# A minibinder against a bacterial MBL fold metallo-hydrolase

The binder covered a largely helical patch on a bacterial MBL fold metallo-hydrolase, where exposed leucine and isoleucine side chains lay among aspartates and arginines, with loops along one edge. All structures and effects on binding described here came from prediction, and none was tested in a laboratory.

Target sequence: MNLQFLGATDTVTGSKYLLWQDESAVLVDCGLFQGYKQLRLRNWSPLPVRPAAIDAVILTHAHIDHSGWLPLLVRNGFRGRILCTPATLDLCRILLPDSGHLQEEEANYANRFSTSKHKPALPLYTRADAIQCLKQFHAVPHGKAFRPVPAFNVRMSPSGHMPGSAFVQVDNGSRSVLFSGDIGRPNDMVLKPPVQMDGADYLCHFQKVTAPDNTV

Starting binder sequence: SKYREELIEATAKSLLRIYNRHKGKSPEEVSKIIIEFLEVAAEMLGFTEEEIIKILEKFIEKLKEQSQ

Modelled complex:
């Protein structure tokens, strides 16, 4: 069982974990990089793995820095299932098309201020791309074990972060990995250590660390 | 605008799916679940009070149609 983090370690955005073994590959989260310009430019770079080589995606929750690159993953050749809880799917049904719409609006605005004779501004993806990717979503309730590939047994447990949010535990029979899926708001009480998660061999913790000035 | 109306419609559809998924629970439990979802959706999508009212109106319309 091999694990690779593909997100931004310094800003805790663009969460993507590649978990692979032999010919099986599963992606946990597929988020949009957010923040300063150099980080946002990473959204235009391909992953170090071909989307077509990924068998499935498991989505911890709907926030755009965990879900927002999915339309591009699908457009670039991912054909597997995107597995999440029902409430996460309901949120993604409205959030991902809105993300595509906003990116189209940003490109339209940029084109109005440019002569565009050399390179017109393009959206990262469109609203249509987001609608298309939603067709690959499949809901799995909290607590139900499932196998995105034969090698991996997966269970999603309520994390309490937002409607439908989940801790994702992946087990290959020998080793287990827990993905906390935490996204703290700046100044959020989530910055406190969560209740200790025993029974996993490895813990992947995606957490923003922010120190609000005199306001706790 | 036409886009915001589509977003309102899509959100009302999501509320209906949530309601149907939780049929059999008490009205208090279902109401809490609906409110929590709408609060998060409103924060993430920037819904105004007017838009929230429209979402709820469309949700109620869909509930009435379903009960026929």
């Amino acid at each position: 069982m091999n694990l690779q983090f593909l997100g931004a370690t310094d800003t805790v955005t663009g969460s993507k974990y590649l978990l692979w073994q032999d010919e099986s590959a599963v992606l946990v989260d597929c988020g949009l990089f957010q923040g300063y310009k150099q980080l946002r430019l990473r959204n235009w770079s391909p992953l170090p793995v071909r989307p077509a080589a990924i068998d499935a995606v498991i989505l911890t929750h709907a926030h755009i820095d965990h879900s927002g690159w999915l339309p591009l993953l699908v457009r670039n050749g991912f054909r597997g299932r995107i597995l999440c809880t029902p409430a996460t799917l309901d949120l993604c049904r409205i959030l991902l098309p809105d993300s595509g719409h906003l990116q189209e609006e940003e490109a339209n605005y940029a084109n109005r201020f440019s002569t565009s004779k050399h390179k017109p501004a393009l959206p990262l993806y469109t609203r249509a791309d987001a609608i298309q990717c939603l067709k690959q979503f499949h809901a799995v309730p909290h607590g139900k074990a499932f196998r995105p590939v034969p090698a991996f047994n997966v269970r999603m447990s309520p994390s309490g972060h937002m409607p439908g949010s989940a801790f994702v535990q992946v087990d290959n029979g020998s080793r287990s990995v827990l993905f906390s899926g935490d996204i703290g708001r700046p100044n959020d009480m989530v910055l406190k250590p969560p209740v200790q998660m025993d029974g996993a061999d490895y813990l992947c913790h995606f957490q923003k660390v922010t120190a609000p000035d005199n306001t706790v | 605008s036409k886009y915001r109306e589509e977003l309102i419609e899509a959100t009302a559809k999501s509320l209906l799916r949530i309601y149907n998924r939780h049929k059999g629970k008490s009205p208090e439990e279902v109401s809490k679940i609906i409110i929590e979802f709408l609060e998060v959706a409103a924060e993430m999508l920037g819904f105004t009070e007017e838009e929230i009212i429209k979402i709820l109106e469309k949700f109620i319309e869909k509930l009435k149609e379903q009960s026929q």

The binder's first helix ran along the polar side of the patch. Its Y3 hydrogen-bonded to the target's D98, E6 paired with R127, S14 bonded to the backbone of D90, and R21 formed a salt bridge with D90, while L7 and T11 rested on I94. From the second helix, F37, V40, M44 and L45 covered the target's L91, I94, L95 and neighboring loops.

Each trial made three substitutions in the working design, meaning the best design so far, and was compared with it.

## Trial 1: E6Q, R21W, F37I

With E6Q, R21W and F37I, predicted affinity fell sharply. Neutral Q6 and W21 gave up the salt bridges to the target's R127 and D90, although the binder's R17 took over the pairing with D90. F37 had spanned the target's D90, L91 and I94, whereas the shorter I37 reached only P163. Both charge pairing and nonpolar cover may have suffered.

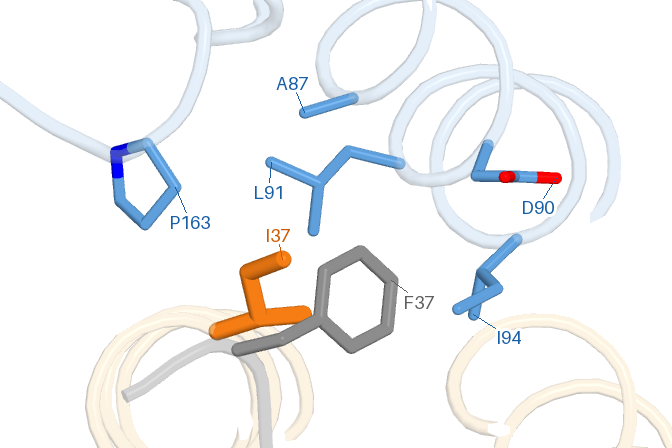
F37I is shown with the target's D90, L91, I94 and P163, with the old side chain gray, the new one orange and target residues blue. Each close-up shows one of several predicted models, with close polar atoms joined by dashes; the text follows the consensus of the predictions, so the two can differ.

## Trial 2: F37S, V40Y, L45M

Computed binding after F37S, V40Y and L45M was much weaker. The variant could not be placed reliably, leaving only the old contacts to interpret. All three positions had covered the target's nonpolar strip from L91 to L95. Serine probably left some of it bare, and tyrosine may have been too large for the space beside P163.

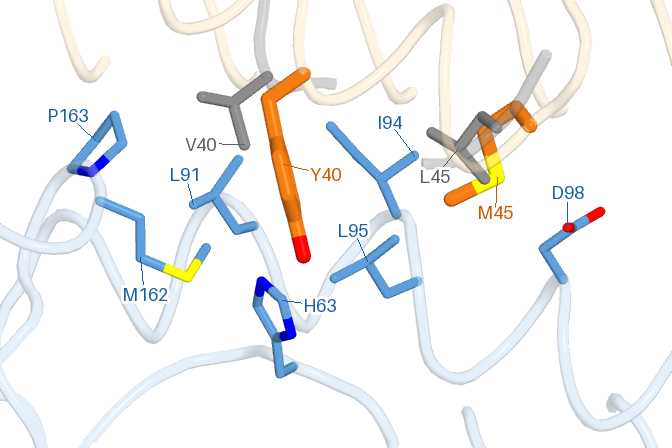
V40Y and L45M are shown with the target's L91, I94, L95 and P163.

## Trial 3: Y3R, L7S, R21K

In the models, the Y3R, L7S, R21K variant bound about as favorably as the working design, which was retained. R3 replaced tyrosine's hydrogen bond with salt bridges to the target's D98 and E105. S7 traded leucine's contact with I94 for a hydrogen bond to D98, while K21 lost the D90 salt bridge and only grazed P86. The new polar contacts may have offset the losses.

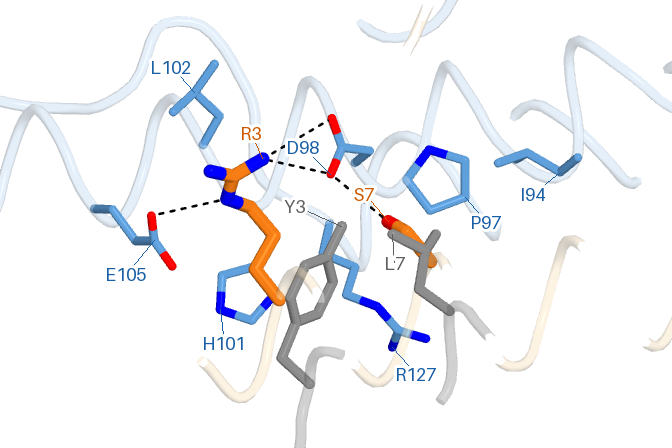
Y3R and L7S are shown with the target's I94, D98, H101 and E105.

## Trial 4: Y3F, L7F, R21K

The modeled complex suggested that Y3F, L7F and R21K greatly loosened binding. No dependable pose emerged. F3 lacked the hydroxyl that had bonded to the target's D98, and F7 put a bulky ring where leucine had met I94. Since K21 had just been tolerated, suspicion fell on the two phenylalanines.

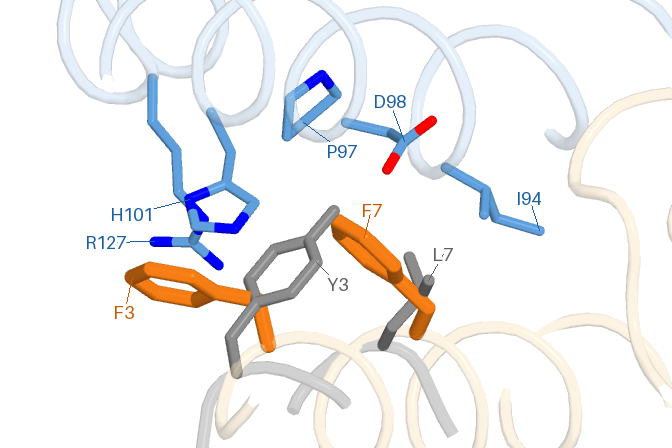
Y3F and L7F are shown with the target's I94, P97, D98 and H101.

## Trial 5: A10M, I18V, V40A

The prediction for A10M, I18V and V40A was a gain, and all three entered the working design. A10 had scarcely reached the target's I94, but the long, flexible M10 lay against P97. V18 settled against D90, and A40 kept valine's contact with P163 while releasing L91. The binder's S14 also gained contact with I94, and R17 with D90. Smaller side chains may have let the helices seat more closely, though no single substitution could be credited.

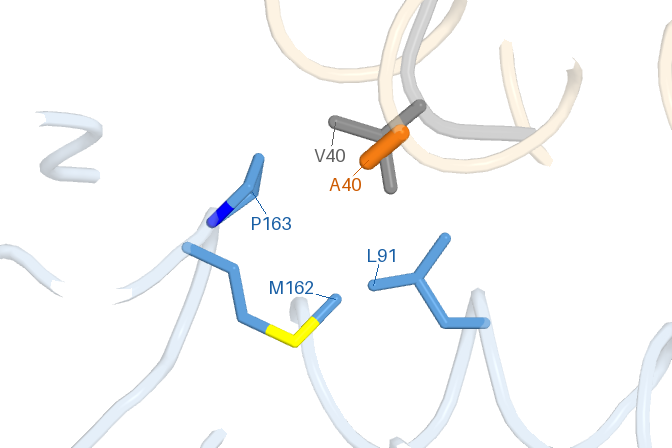
V40A is shown with the target's L91, M162 and P163.

## Trial 6: R21M, F37V, A41M

The computed verdict on R21M, F37V and A41M was greatly reduced binding. The variant's position was uncertain. M21 could not pair with the target's D90, and V37 offered far less surface than the ring it replaced. A41 had sat just within reach of the target's L91, so methionine may have crowded that spot.

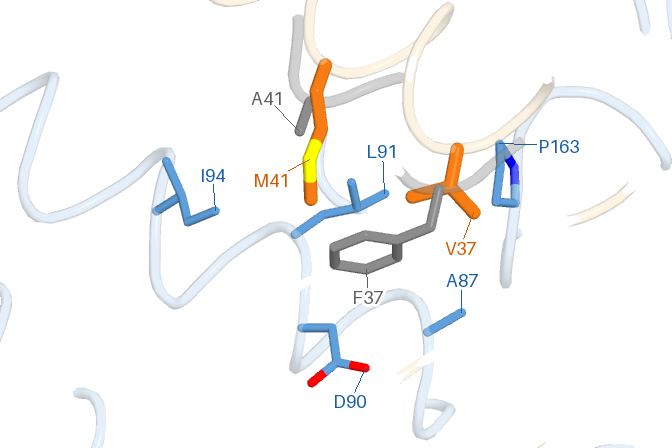
F37V and A41M are shown with the target's D90, L91 and I94.

## Trial 7: M10T, E36V, F37Y

For the M10T, E36V, F37Y variant, predicted affinity dropped steeply. T10 lost methionine's contact with the target's P97. Yet V36 met P163, V190 and L191 where glutamate had only brushed P163, and Y37 kept the ring's contacts while adding a hydrogen bond to the D90 backbone. The contacts did not readily explain so large a loss, although burying the tyrosine hydroxyl may have been costly.

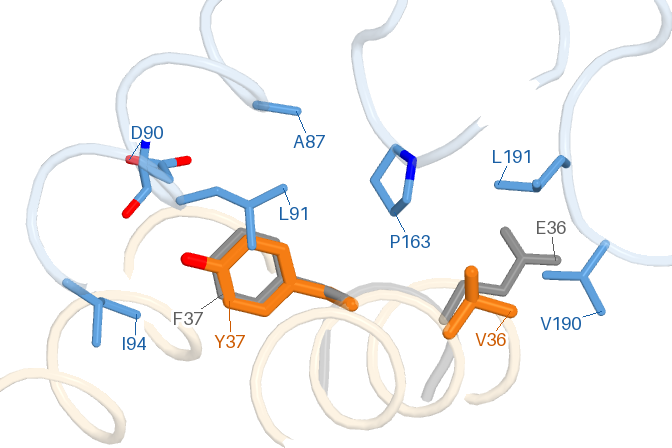
F37Y and E36V are shown with the target's D90, L91, I94, P163, V190 and L191.

## Trial 8: S14R, R21A, E36V

Binding after S14R, R21A and E36V was predicted to be far weaker. R14 exchanged serine's backbone hydrogen bond for a salt bridge with the target's D90, but brought its charge close to the target's R93. A21 lost both P86 and D90, V36 leaned on P163, and the binder's M10 left P97. A long cation plausibly fitted poorly where the compact serine had sat.

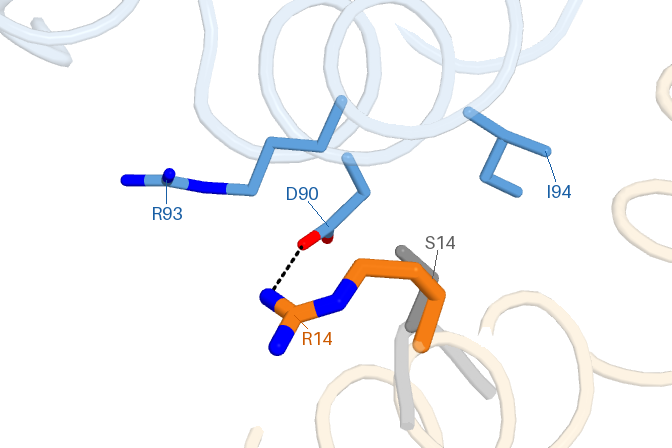
S14R is shown with the target's D90, R93 and I94.

## Trial 9: Y3F, L7A, M10L

The Y3F, L7A, M10L variant was modeled to bind about as well as the working design, and was not adopted. F3 lost the hydrogen bond to the target's D98 but lay against H101 and R127. A7 and L10 made only glancing contacts, giving up D98 and P97 respectively. This end of the helix seemed forgiving, and the tolerance of F3 pointed to F7 as the likelier problem in trial 4.

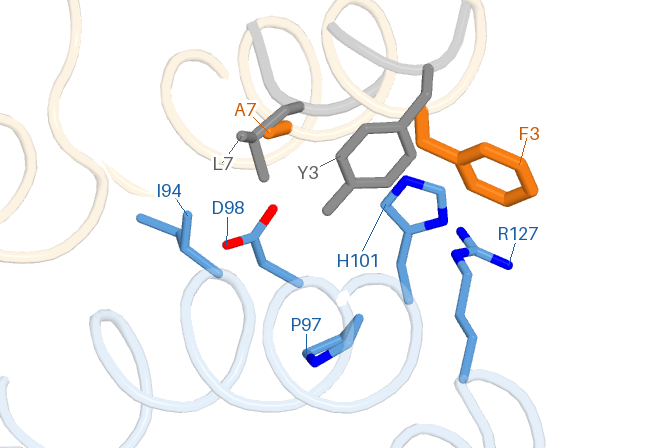
Y3F and L7A are shown with the target's I94, D98, H101 and R127.

## Trial 10: E49D, I52K, L63I

The modeled complex suggested that E49D, I52K and L63I tightened binding, and they joined the working design. All three lay in the binder's third helix and made no persistent target contact before or after, so contacts did not explain the gain. An effect on the binder's own fold or surface charge was possible.

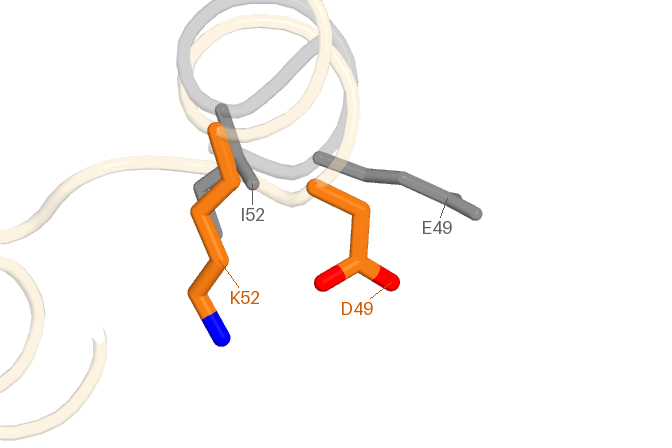
E49D and I52K are shown, with no target residue close enough to be drawn.

## Trial 11: R21P, F37N, A40D

R21P, F37N and A40D brought a large predicted loss. No trustworthy pose was found. Proline removed the charge facing the target's D90 and may have distorted the first helix. N37 and D40 put polar groups where the binder had covered the target's L91 and P163, surfaces that offered little compensation for shedding water.

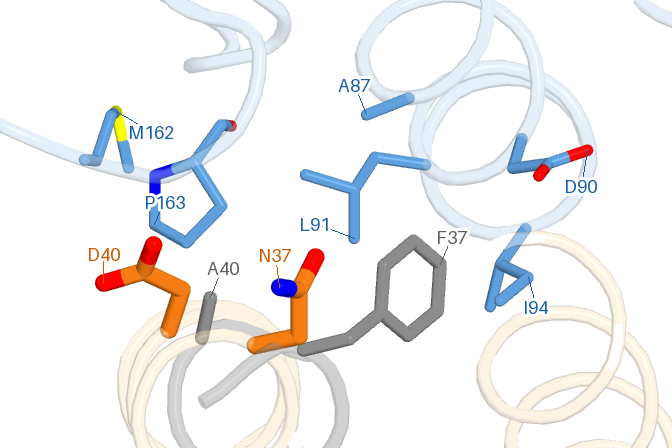
F37N and A40D are shown with the target's D90, L91, M162 and P163.

## Trial 12: R17G, E36R, F37N

For R17G, E36R and F37N, the computed verdict was much poorer binding. Again the pose was unresolved. Glycine removed a side chain that had rested on the target's D90 and R93, and it tends to destabilize helices. R36 reversed a charge near the target's P163, and N37 once more took the ring off L91.

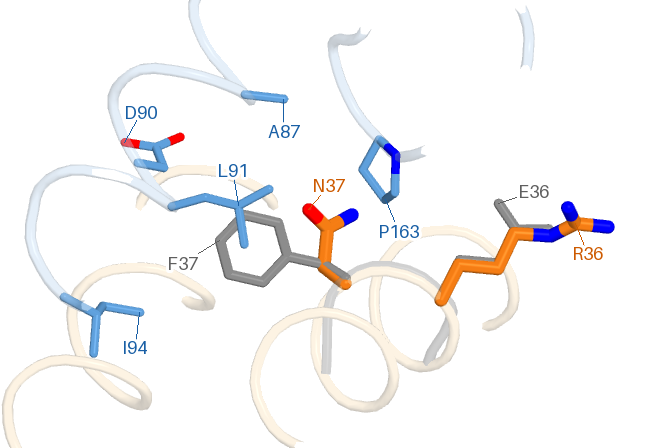
F37N and E36R are shown near the target's D90, L91 and P163, with the variant laid onto the earlier design's pose.

## Trial 13: V18A, R21V, L45G

With V18A, R21V and L45G, expected affinity fell a long way. A18 and V21 no longer held the target near P86 and D90, and G45 kept only a trace of leucine's contact with I94 and D98. The binder's M10 and S14 lost contacts too. A new salt bridge from its R4 to the target's D98 apparently could not make up for this.

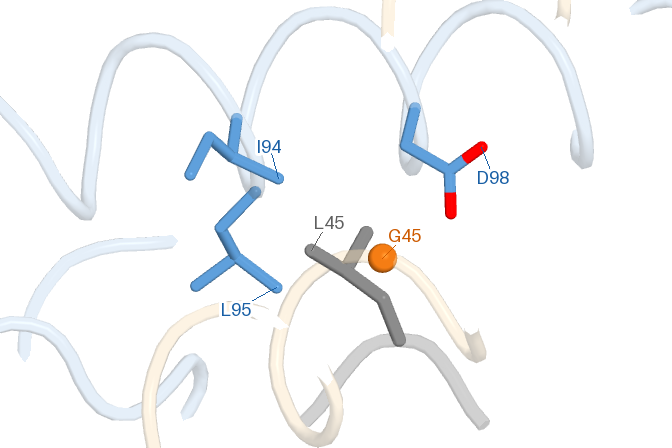
L45G is shown with the target's I94, L95 and D98.

## Trial 14: R17S, V18S, R21T

Modeled binding after R17S, V18S and R21T was weaker, though the drop was moderate. S17 hydrogen-bonded to the target's D90 and removed a positive charge from beside R93. S18 stayed marginal, like the valine before it, while T21 lost the D90 salt bridge and most contact with P86. Short polar side chains seemed only a partial replacement for the two arginines.

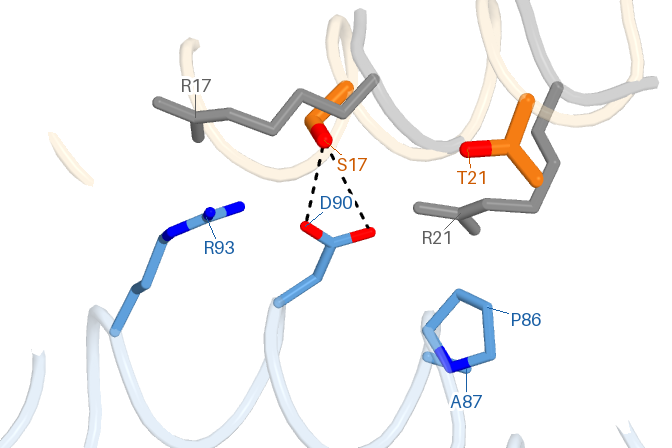
R17S and R21T are shown with the target's P86, D90 and R93.

## Trial 15: Y3N, E36I, L45W

In the models, the Y3N, E36I, L45W variant bound far less favorably than the working design. N3 preserved tyrosine's contacts with the target's D98 and H101, and I36 reached V190. W45 kept leucine's contact with I94, added L95 and hydrogen-bonded to D98. These contacts left the loss unexplained, although tryptophan's bulk or the removal of glutamate's charge may have mattered.

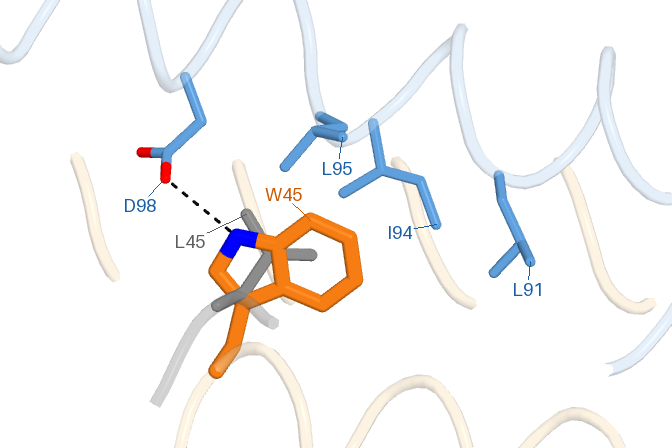
L45W is shown with the target's L91, I94, L95 and D98.

## The final design

The best design came from trial 10 and carried A10M, I18V, V40A, E49D, I52K and L63I. It was predicted to bind far better than the start, with a confidently modeled interface.

Final binder sequence: SKYREELIEMTAKSLLRVYNRHKGKSPEEVSKIIIEFLEAAAEMLGFTDEEKIKILEKFIEKIKEQSQ

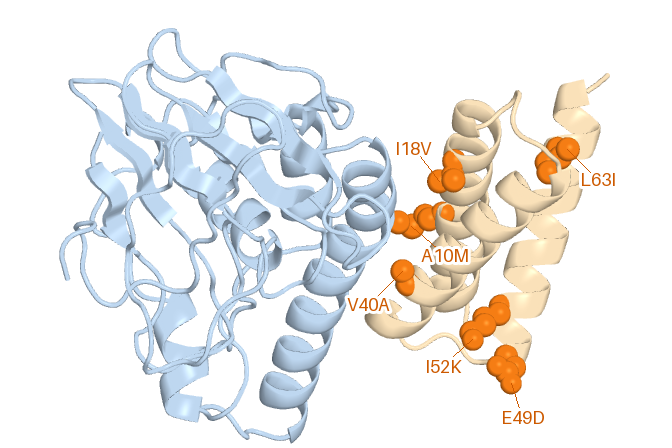
The whole final complex is shown with the target pale blue, the binder pale orange and side chains that differ from the start as orange spheres.

## What this target wants from a binder

The predictions favored a close-fitting nonpolar face over the target's L91, I94 and L95. On the binder, this meant phenylalanine at 37, leucine at 45 and a small residue at 40, alongside the untested T11 and M44. Every variant that altered F37 or L45 fared much worse, as did those replacing the peripheral E36, though always in company with other substitutions.

Around the target's D90, the models favored a compact serine at binder position 14 and long basic side chains at 17 and 21, with lysine tolerated at 21 in one combination. Near the target's P97, D98 and H101 there was more latitude: binder position 3 accepted an aromatic residue or arginine, 7 accepted small residues, and 10 accepted methionine or leucine.

The predictions argued against bulky rings at binder positions 7, 40 and 45, polar groups at 37 and 40, a long cation at 14, and glycine or proline in the contacting helices. Extra contacts alone were no guarantee of better predicted binding.